Ribonuclease VapC from Thermococcus belongs to a family of RNA-cleaving toxins found in toxin–antitoxin systems. The site considered here was a largely helical surface bordered by loops, and the binder was a 79-residue minibinder.

Target sequence: MFLDSNVFIEYLKGNPNASALLSRLADGEFRLFTNETVYNEVLFTYLRSNIGGYWTLKRSRDEVKRIARIFVHQVLPMLSSTNFLDTNHEIVLLSIKFTVEYGLLPSDALILATAKYYGLDGVVSLDSDLLTVAPREGLLAISKVEDLEV

Starting binder sequence: MSEEEEKEMKKEFKKLAKKWMKLAKKLKKEEEEGDDDDDEDDELVADLLEAAAKFIKKYPIHTQKLFMRLFFKLRKALN

Predicted starting complex, target first:
């Protein structure tokens, strides 16, 4: 199962549905996957939430360093608990094909392409666009604990 | 993975997790006291991340539960 960055972000915000979903996935026999884009999006969102927008971040180097150290201890172990999948040129081209075909924005298209390329069972996401398209590519679309039943 | 390899992997991860926990507690204590001694902390974090990268390179599969357990331990200890 490929995990979208929004699942981790909502978990960190205290969303009870995301917390229940991650706990169920962690306790089960699910193989969980992420890539570099998930890491980068979670880190960037963490910085924005604790410091500010892009221009504030560029002016606040010491705060970026401080928050990044907290990220290493508060967030990184959770991401490191997933199996990392390398992105390659073929996946990138496949993701662009999905943007052309389905109108998926780049992050969602890359998730779909990665899951498809590596033959994963499905995607775990809170994004309605990705959840709608994934079944059309033969992938399970998981957004809540109930979707993991039988 | 053989039983011997799994035992060695778990031993190496225990060392990594202990280093991670120790650094996390050090940084939390410094935040509470307003300490800002950045150069030492930057070096310790870099050493930790290098050790984690070496572990992941050596054991790229079957580490999910180990890191998940570490995450929950860190979250409990720091929150």
């Amino acid at each position: 199962m490929f995990l979208d960055s929004n699942v981790f972000i909502e978990y960190l915000k205290g969303n009870p549905n995301a917390s229940a979903l991650l706990s169920r996935l962690a306790d089960g026999e699910f193989r969980l996957f992420t890539n570099e884009t998930v890491y980068n999006e979670v880190l960037f969102t963490y910085l924005r939430s604790n410091i500010g927008g892009y221009w504030t971040l560029k002016r606040s180097r010491d705060e970026v360093k401080r928050i990044a150290r907290i990220f290493v201890h508060q967030v990184l172990p959770m991401l490191s608990s997933t199996n990392f999948l390398d992105t390659n040129h073929e996946i990138v081209l496949l993701s662009i094909k999905f943007t052309v075909e389905y109108g998926l924005l780049p992050s969602d298209a890359l998730i779909l392409a990665t899951a498809k390329y590596y033959g994963l069972d499905g995607v775990v996401s809170l994004d309605s666009d990705l959840l709608t398209v994934a079944p059309r590519e033969g992938l399970l679309a998981i957004s809540k604990v109930e979707d993991l039943e039988v | 993975m053989s039983e011997e390899e799994e035992k060695e992997m778990k031993k190496e991860f225990k060392k990594l997790a202990k280093k991670w926990m120790k650094l996390a507690k050090k940084l939390k204590k410094e935040e509470e006291e307003g300490d800002d001694d950045d150069d030492e902390d930057d070096e310790l974090v870099a050493d930790l991340l290098e050790a984690a990268a070496k572990f992941i390179k050596k054991y790229p599969i079957h580490t999910q539960k180990l890191f998940m357990r570490l995450f929950f331990k860190l979250r409990k200890a720091l929150n």

All structures and binding effects below, however plausible, were computed rather than measured. Each mutant was built on the running best, initially the starting design, which could not be placed reliably on the target.

For the L27I/E43K mutant, predicted binding strength stayed about the same. Ile27, in binder helix 1, lay against target Arg69 and His73, while Lys43, in helix 2, found no lasting partner. These contacts brought no clear advantage, and neither mutation was kept.

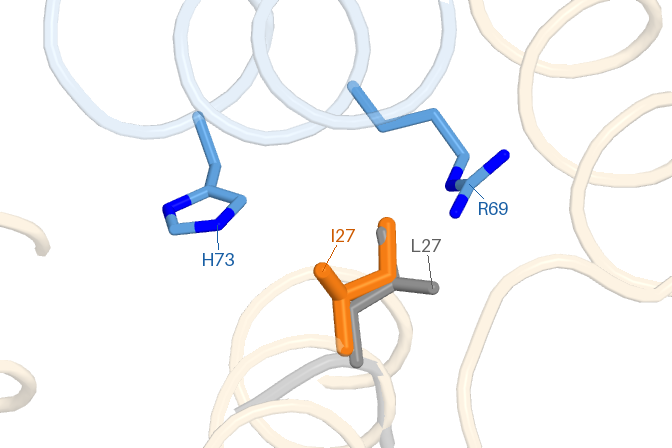
L27I is shown beside target Arg69 and His73, with the old side chain gray, the new one orange and target residues blue. Dashes in these pictures mark polar contacts in a single prediction; some don't hold up in repeat predictions, and the text doesn't count them.

Compared with the running best, W20L was predicted to be worse. Neither design had a dependable placement, so contacts could not explain the cost of trading this large helix 1 ring for leucine. Trp20 stayed.

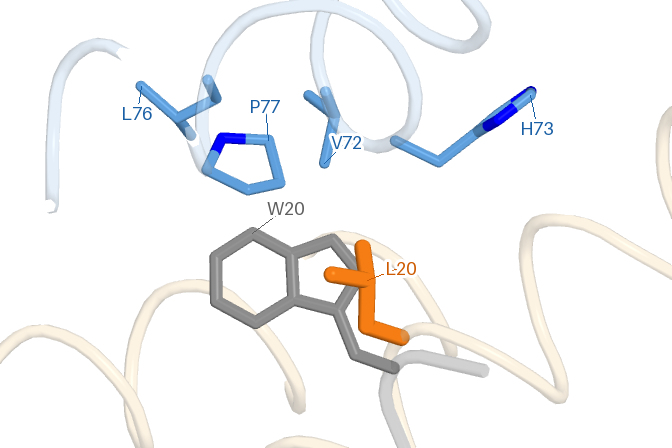
W20L is shown with target Val72, His73, Leu76 and Pro77.

The computed effect of L27S/F71T was roughly neutral for binding. Ser27 hydrogen-bonded to target His73. Thr71, in binder helix 3, hydrogen-bonded to the backbone of target Pro77 and Met78 and rested against the latter. Both small hydroxyl side chains thus found partners, but the starting design remained the running best.

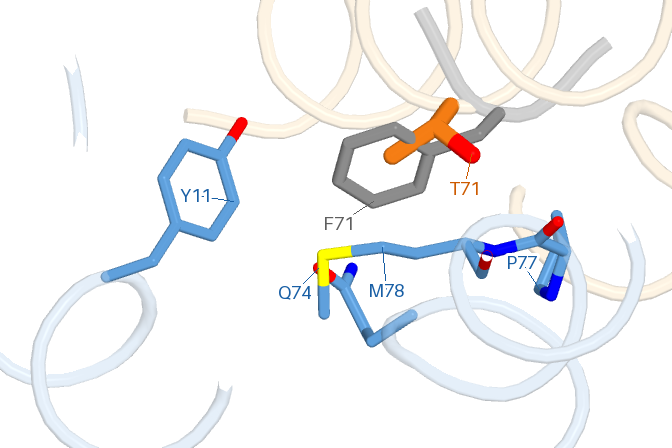
F71T is shown with target Tyr11, Gln74, Pro77 and Met78.

Against the target, the D36I/R75K form was predicted to perform better than the running best. The binder now had a defined placement, with Lys75 in helix 3 hydrogen-bonding to target Tyr11 and Ile36, in a loop, grazing target Arg69. The lysine's bond offered a plausible reason, although removing a charge from the acidic loop may also have mattered. Both mutations were carried forward.

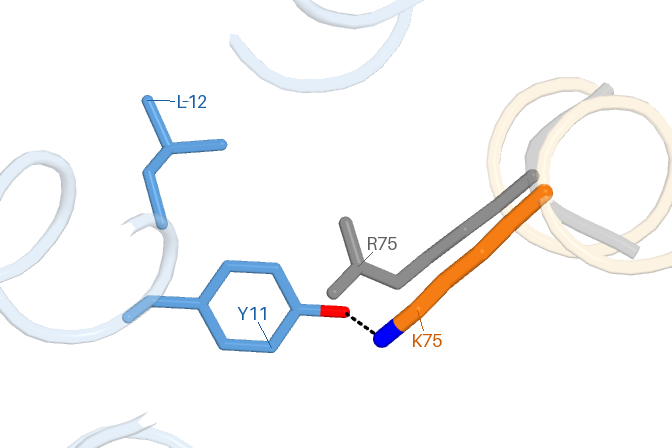
R75K is shown with target Tyr11 and Leu12.

For the D41N mutant, modelled binding strength held about steady. Aspartate and asparagine at this helix 2 position both leaned on target Arg69, suggesting that the contact did not need a negative charge. Asp41 was retained.

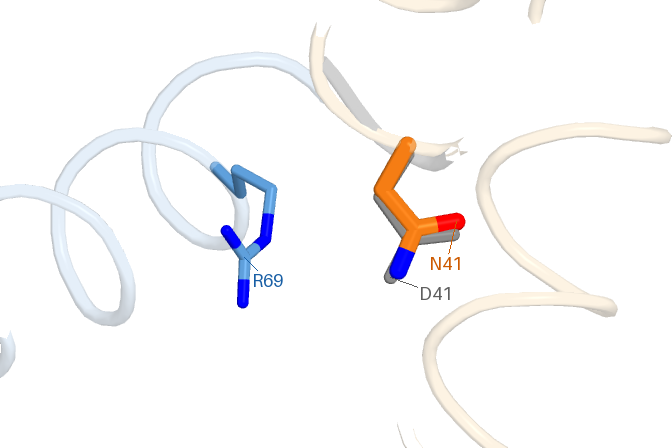
D41N is shown with target Arg69.

Relative to the running best, D38W/F71L came out far worse in the prediction and was discarded. Asp38, in helix 2, had formed a salt bridge with target Arg69, and Phe71 had nestled against target Tyr11, Pro77 and Met78. The mutant had no reliable placement. Losing the charge pair, the aromatic ring or both could have been responsible.

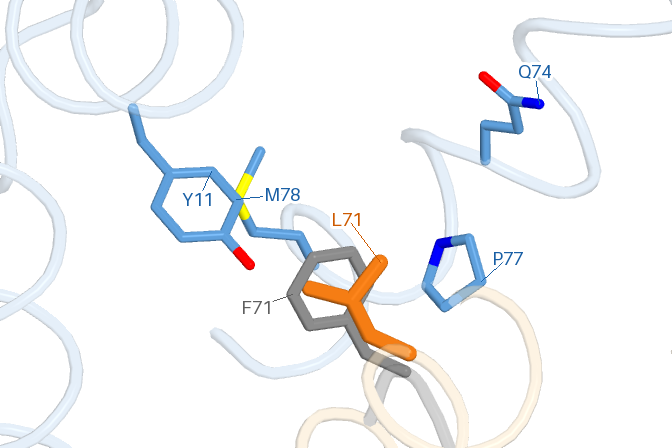
F71L is shown with target Tyr11, Gln74, Pro77 and Met78.

The predicted effect of F67Q/F72D was strongly unfavorable for binding. In helix 3, Phe67 had covered target Ser80 and Ser81, while Phe72 had only brushed target Tyr11. With polar replacements, the binder's position became uncertain. Removing so much hydrophobic surface may have harmed the interface or the binder's own fold, and both phenylalanines stayed.

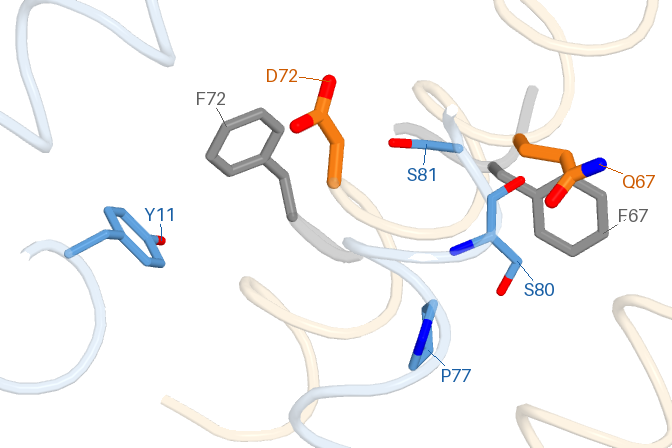
F67Q/F72D is shown with target Tyr11, Pro77, Ser80 and Ser81.

The L23V/L70W form was expected to perform far worse than the running best. Leu23 in helix 1 and Leu70 in helix 3 had made only glancing contact with target Val72 and Pro77, respectively, yet the mutant lost its defined placement. Such light contacts explained little. Valine suits helices less well than leucine, and tryptophan may have been too bulky. Neither was kept.

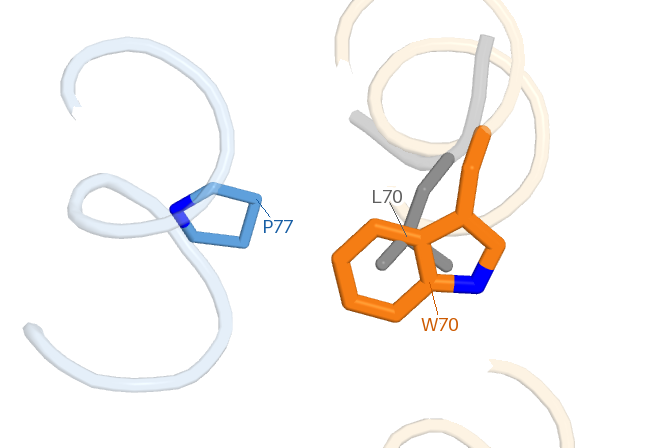
L70W is shown with target Pro77.

For the L48F/Q64L mutant, predicted binding strength fell sharply. Gln64, in helix 3, had hydrogen-bonded to the backbone of target loop residues Phe30 and Leu32 while lying against Leu32 and Ser81. Leu48, in helix 2, had just reached target Val72. The mutant could not be positioned with confidence and was dropped. A leucine side chain cannot make glutamine's hydrogen bonds, a likely cost, though crowding by Phe48 was also possible.

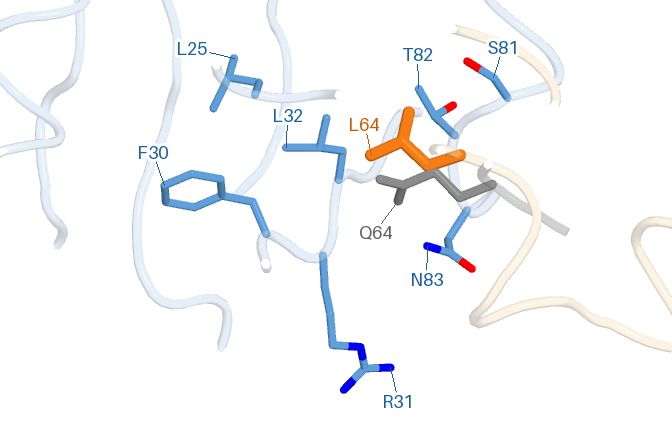
Q64L is shown with target residues including Phe30, Leu32, Ser81 and Asn83.

Set against the running best, F71M/L78M was computed to be worse. Phe71 had sat against target Tyr11, Pro77 and Met78, and binder Leu78, near the end of helix 3, against target His73. No dependable arrangement remained, perhaps because flexible methionine fitted one or both surfaces less well. The pair was set aside.

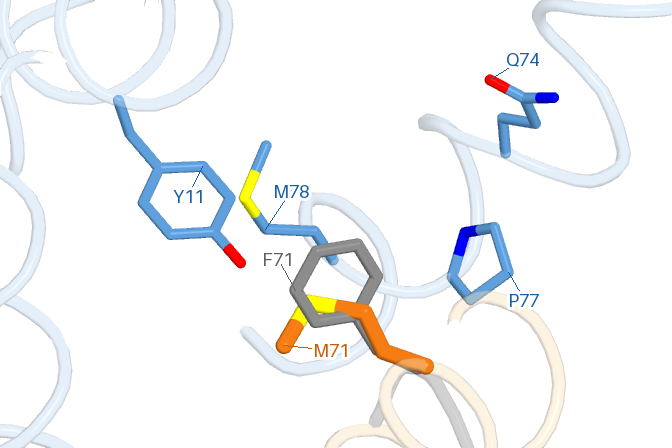
F71M is shown with target Tyr11, Gln74, Pro77 and Met78.

The modelled effect of W20Y was strongly favorable for binding. Trp20 had hydrogen-bonded to the backbone of target Val72 and contacted His73, Leu76 and Pro77, whereas Tyr20 kept only the His73 and Pro77 contacts. Nearby, binder Leu23 settled against target Val72 and His73, binder Leu27 exchanged target His73 for Ile70, and binder Leu74 eased away from target Pro77. The smaller ring probably let helix 1 seat better. Since leucine had fared worse here in the starting design, an aromatic ring seemed to matter as well as size. W20Y joined the running best.

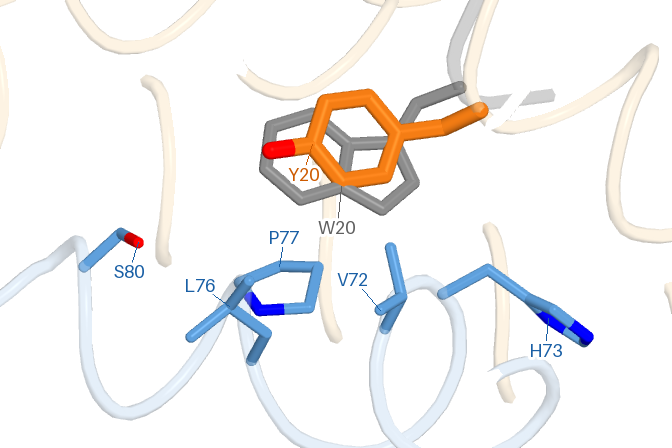
W20Y is shown with target Val72, His73, Leu76, Pro77 and Ser80.

Against the target, the F71H/L74I form was predicted to outperform the running best. Phe71 had lain against target Tyr11, Gln74, Pro77 and Met78. His71 stayed against Tyr11 and Met78 and added hydrogen bonds to Tyr11 and the Gln74 backbone. In helix 3, Ile74 rested on target His73, which leucine had only skimmed. Binder Met68 gained contact with target Met78, while binder Asp41 lost a salt bridge to target Arg69. A ring able to hydrogen-bond plausibly suited this partly polar patch, but the credit could not be divided. Both mutations were kept.

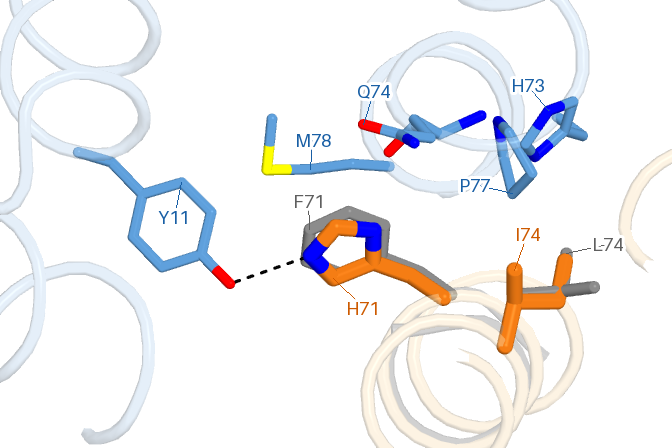
F71H/L74I is shown with target Tyr11, His73, Gln74, Pro77 and Met78.

For the I61G mutant, computed binding strength grew. In the loop before helix 3, Ile61 had lightly touched target Arg31, and Gly61 made similarly faint contact with target Asn83. The contacts did not explain the gain, though glycine's backbone freedom may have eased the turn. The mutation was carried forward.

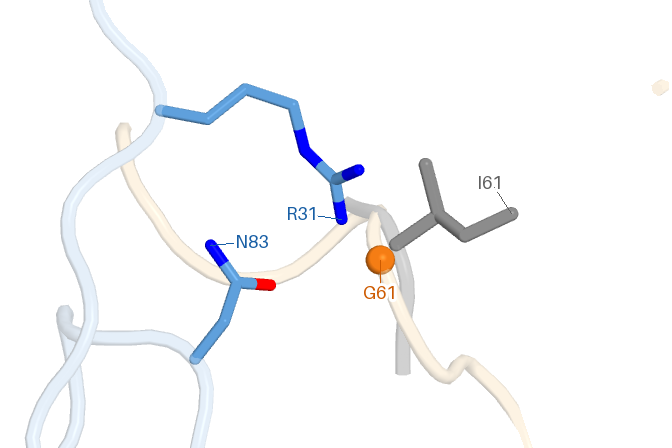
I61G is shown with target Arg31 and Asn83.

Compared with the running best, Q64Y/H71M was predicted to be far worse. Tyr64 lay against target Ala26, Leu32, Ser81 and Thr82 but lacked glutamine's hydrogen bonds to Phe30, Leu32 and Asn83. Met71 touched target Tyr11, Gln74 and Met78 without histidine's hydrogen bonds. Binder Lys75 also lost its bond to Tyr11, and binder Val45 and Leu70 parted from target Arg69 and Pro77, respectively. Surface contact apparently could not replace the polar interactions, and the mutant was discarded.

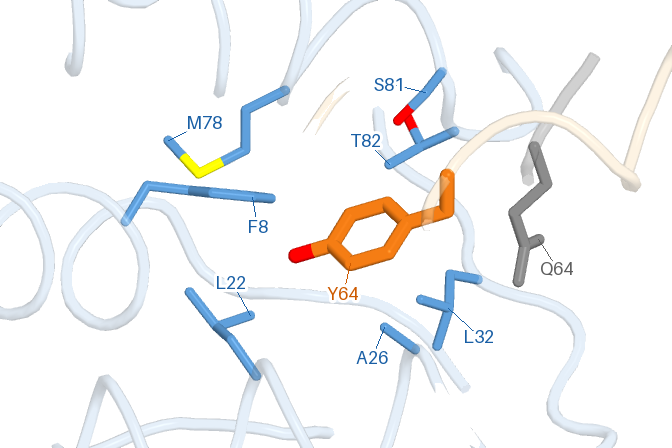
Q64Y is shown with target residues including Ala26, Leu32, Ser81 and Thr82.

The expected effect of D38E/D41N was about neutral for binding. The longer Glu38 paired with target Lys65 instead of Arg69, while Asn41 stayed against Arg69. Binder Asp42 lost its salt bridge to Lys65, and binder Leu27 lost contact with target Ile70. One charge pair may simply have stood in for another. The running best was unchanged.

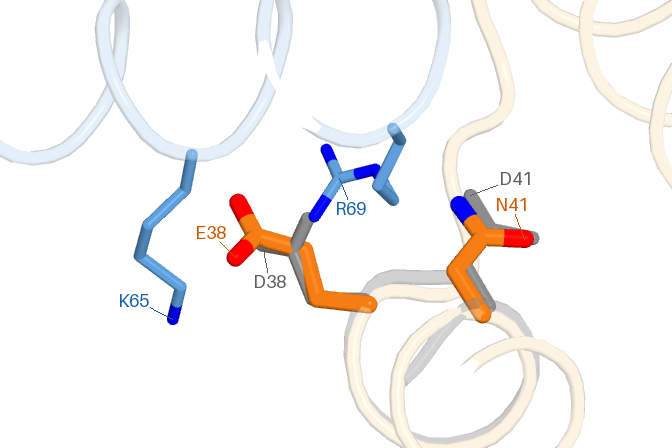
D38E/D41N is shown with target Lys65 and Arg69.

The D41N form, now built on the newer running best, was predicted to perform on a par with it. Asn41 preserved aspartate's contact with target Arg69, although binder Val45 lost its own. The charge at position 41 again seemed dispensable, and the mutation was not adopted.

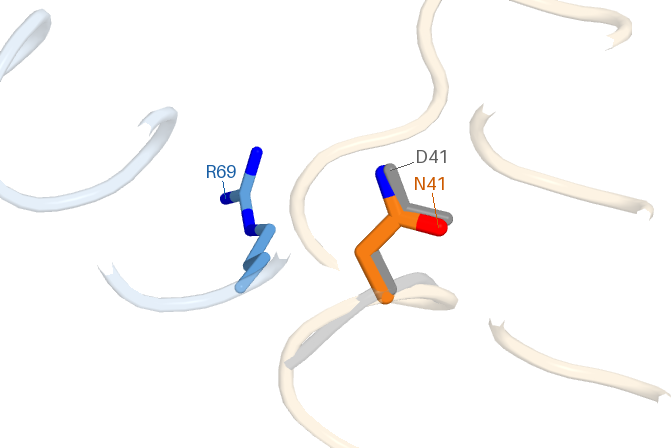
D41N is shown beside target Arg69.

The best design overall therefore carried W20Y/D36I/I61G/F71H/L74I/R75K. It was predicted to bind far better than the starting design, with a confidently modelled interface.

Final binder sequence: MSEEEEKEMKKEFKKLAKKYMKLAKKLKKEEEEGDIDDDEDDELVADLLEAAAKFIKKYPGHTQKLFMRLHFKIKKALN

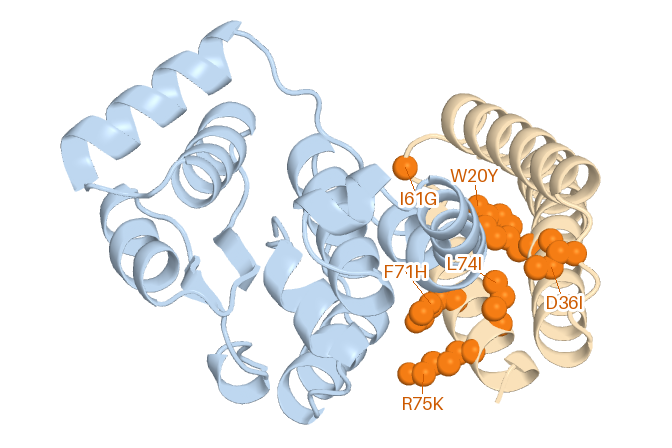
The whole final complex is shown with the target pale blue, the binder pale orange and side chains that differ from the start as orange spheres.

Taken together, the predictions favored a binder that engaged this site with all three helices. On helix 1, they preferred tyrosine at position 20, against target Pro77, with the aliphatic Leu23, Ala24 and Leu27 along the target helix from Arg69 to His73. On helix 2, the favored design set acidic Asp38 and Asp42 against the basic patch of target Lys65 and Arg69, supported by nonpolar Val45 and Leu48, while position 41 tolerated a neutral amide. Glycine was preferred to isoleucine at loop position 61.

On helix 3, the predictions favored hydrogen-bonding side chains: Gln64 for the target's loop backbone and Asn83, and His71 and Lys75 for target Tyr11. Hydrophobic Phe67, Met68, Leu70 and Ile74 filled out that face. They disfavored leucine at position 20 and, on the evidence of paired mutations only, replacing Gln64, putting leucine or methionine at 71, making 67 and 72 polar, or adding bulky aromatic rings at 38, 48 or 70.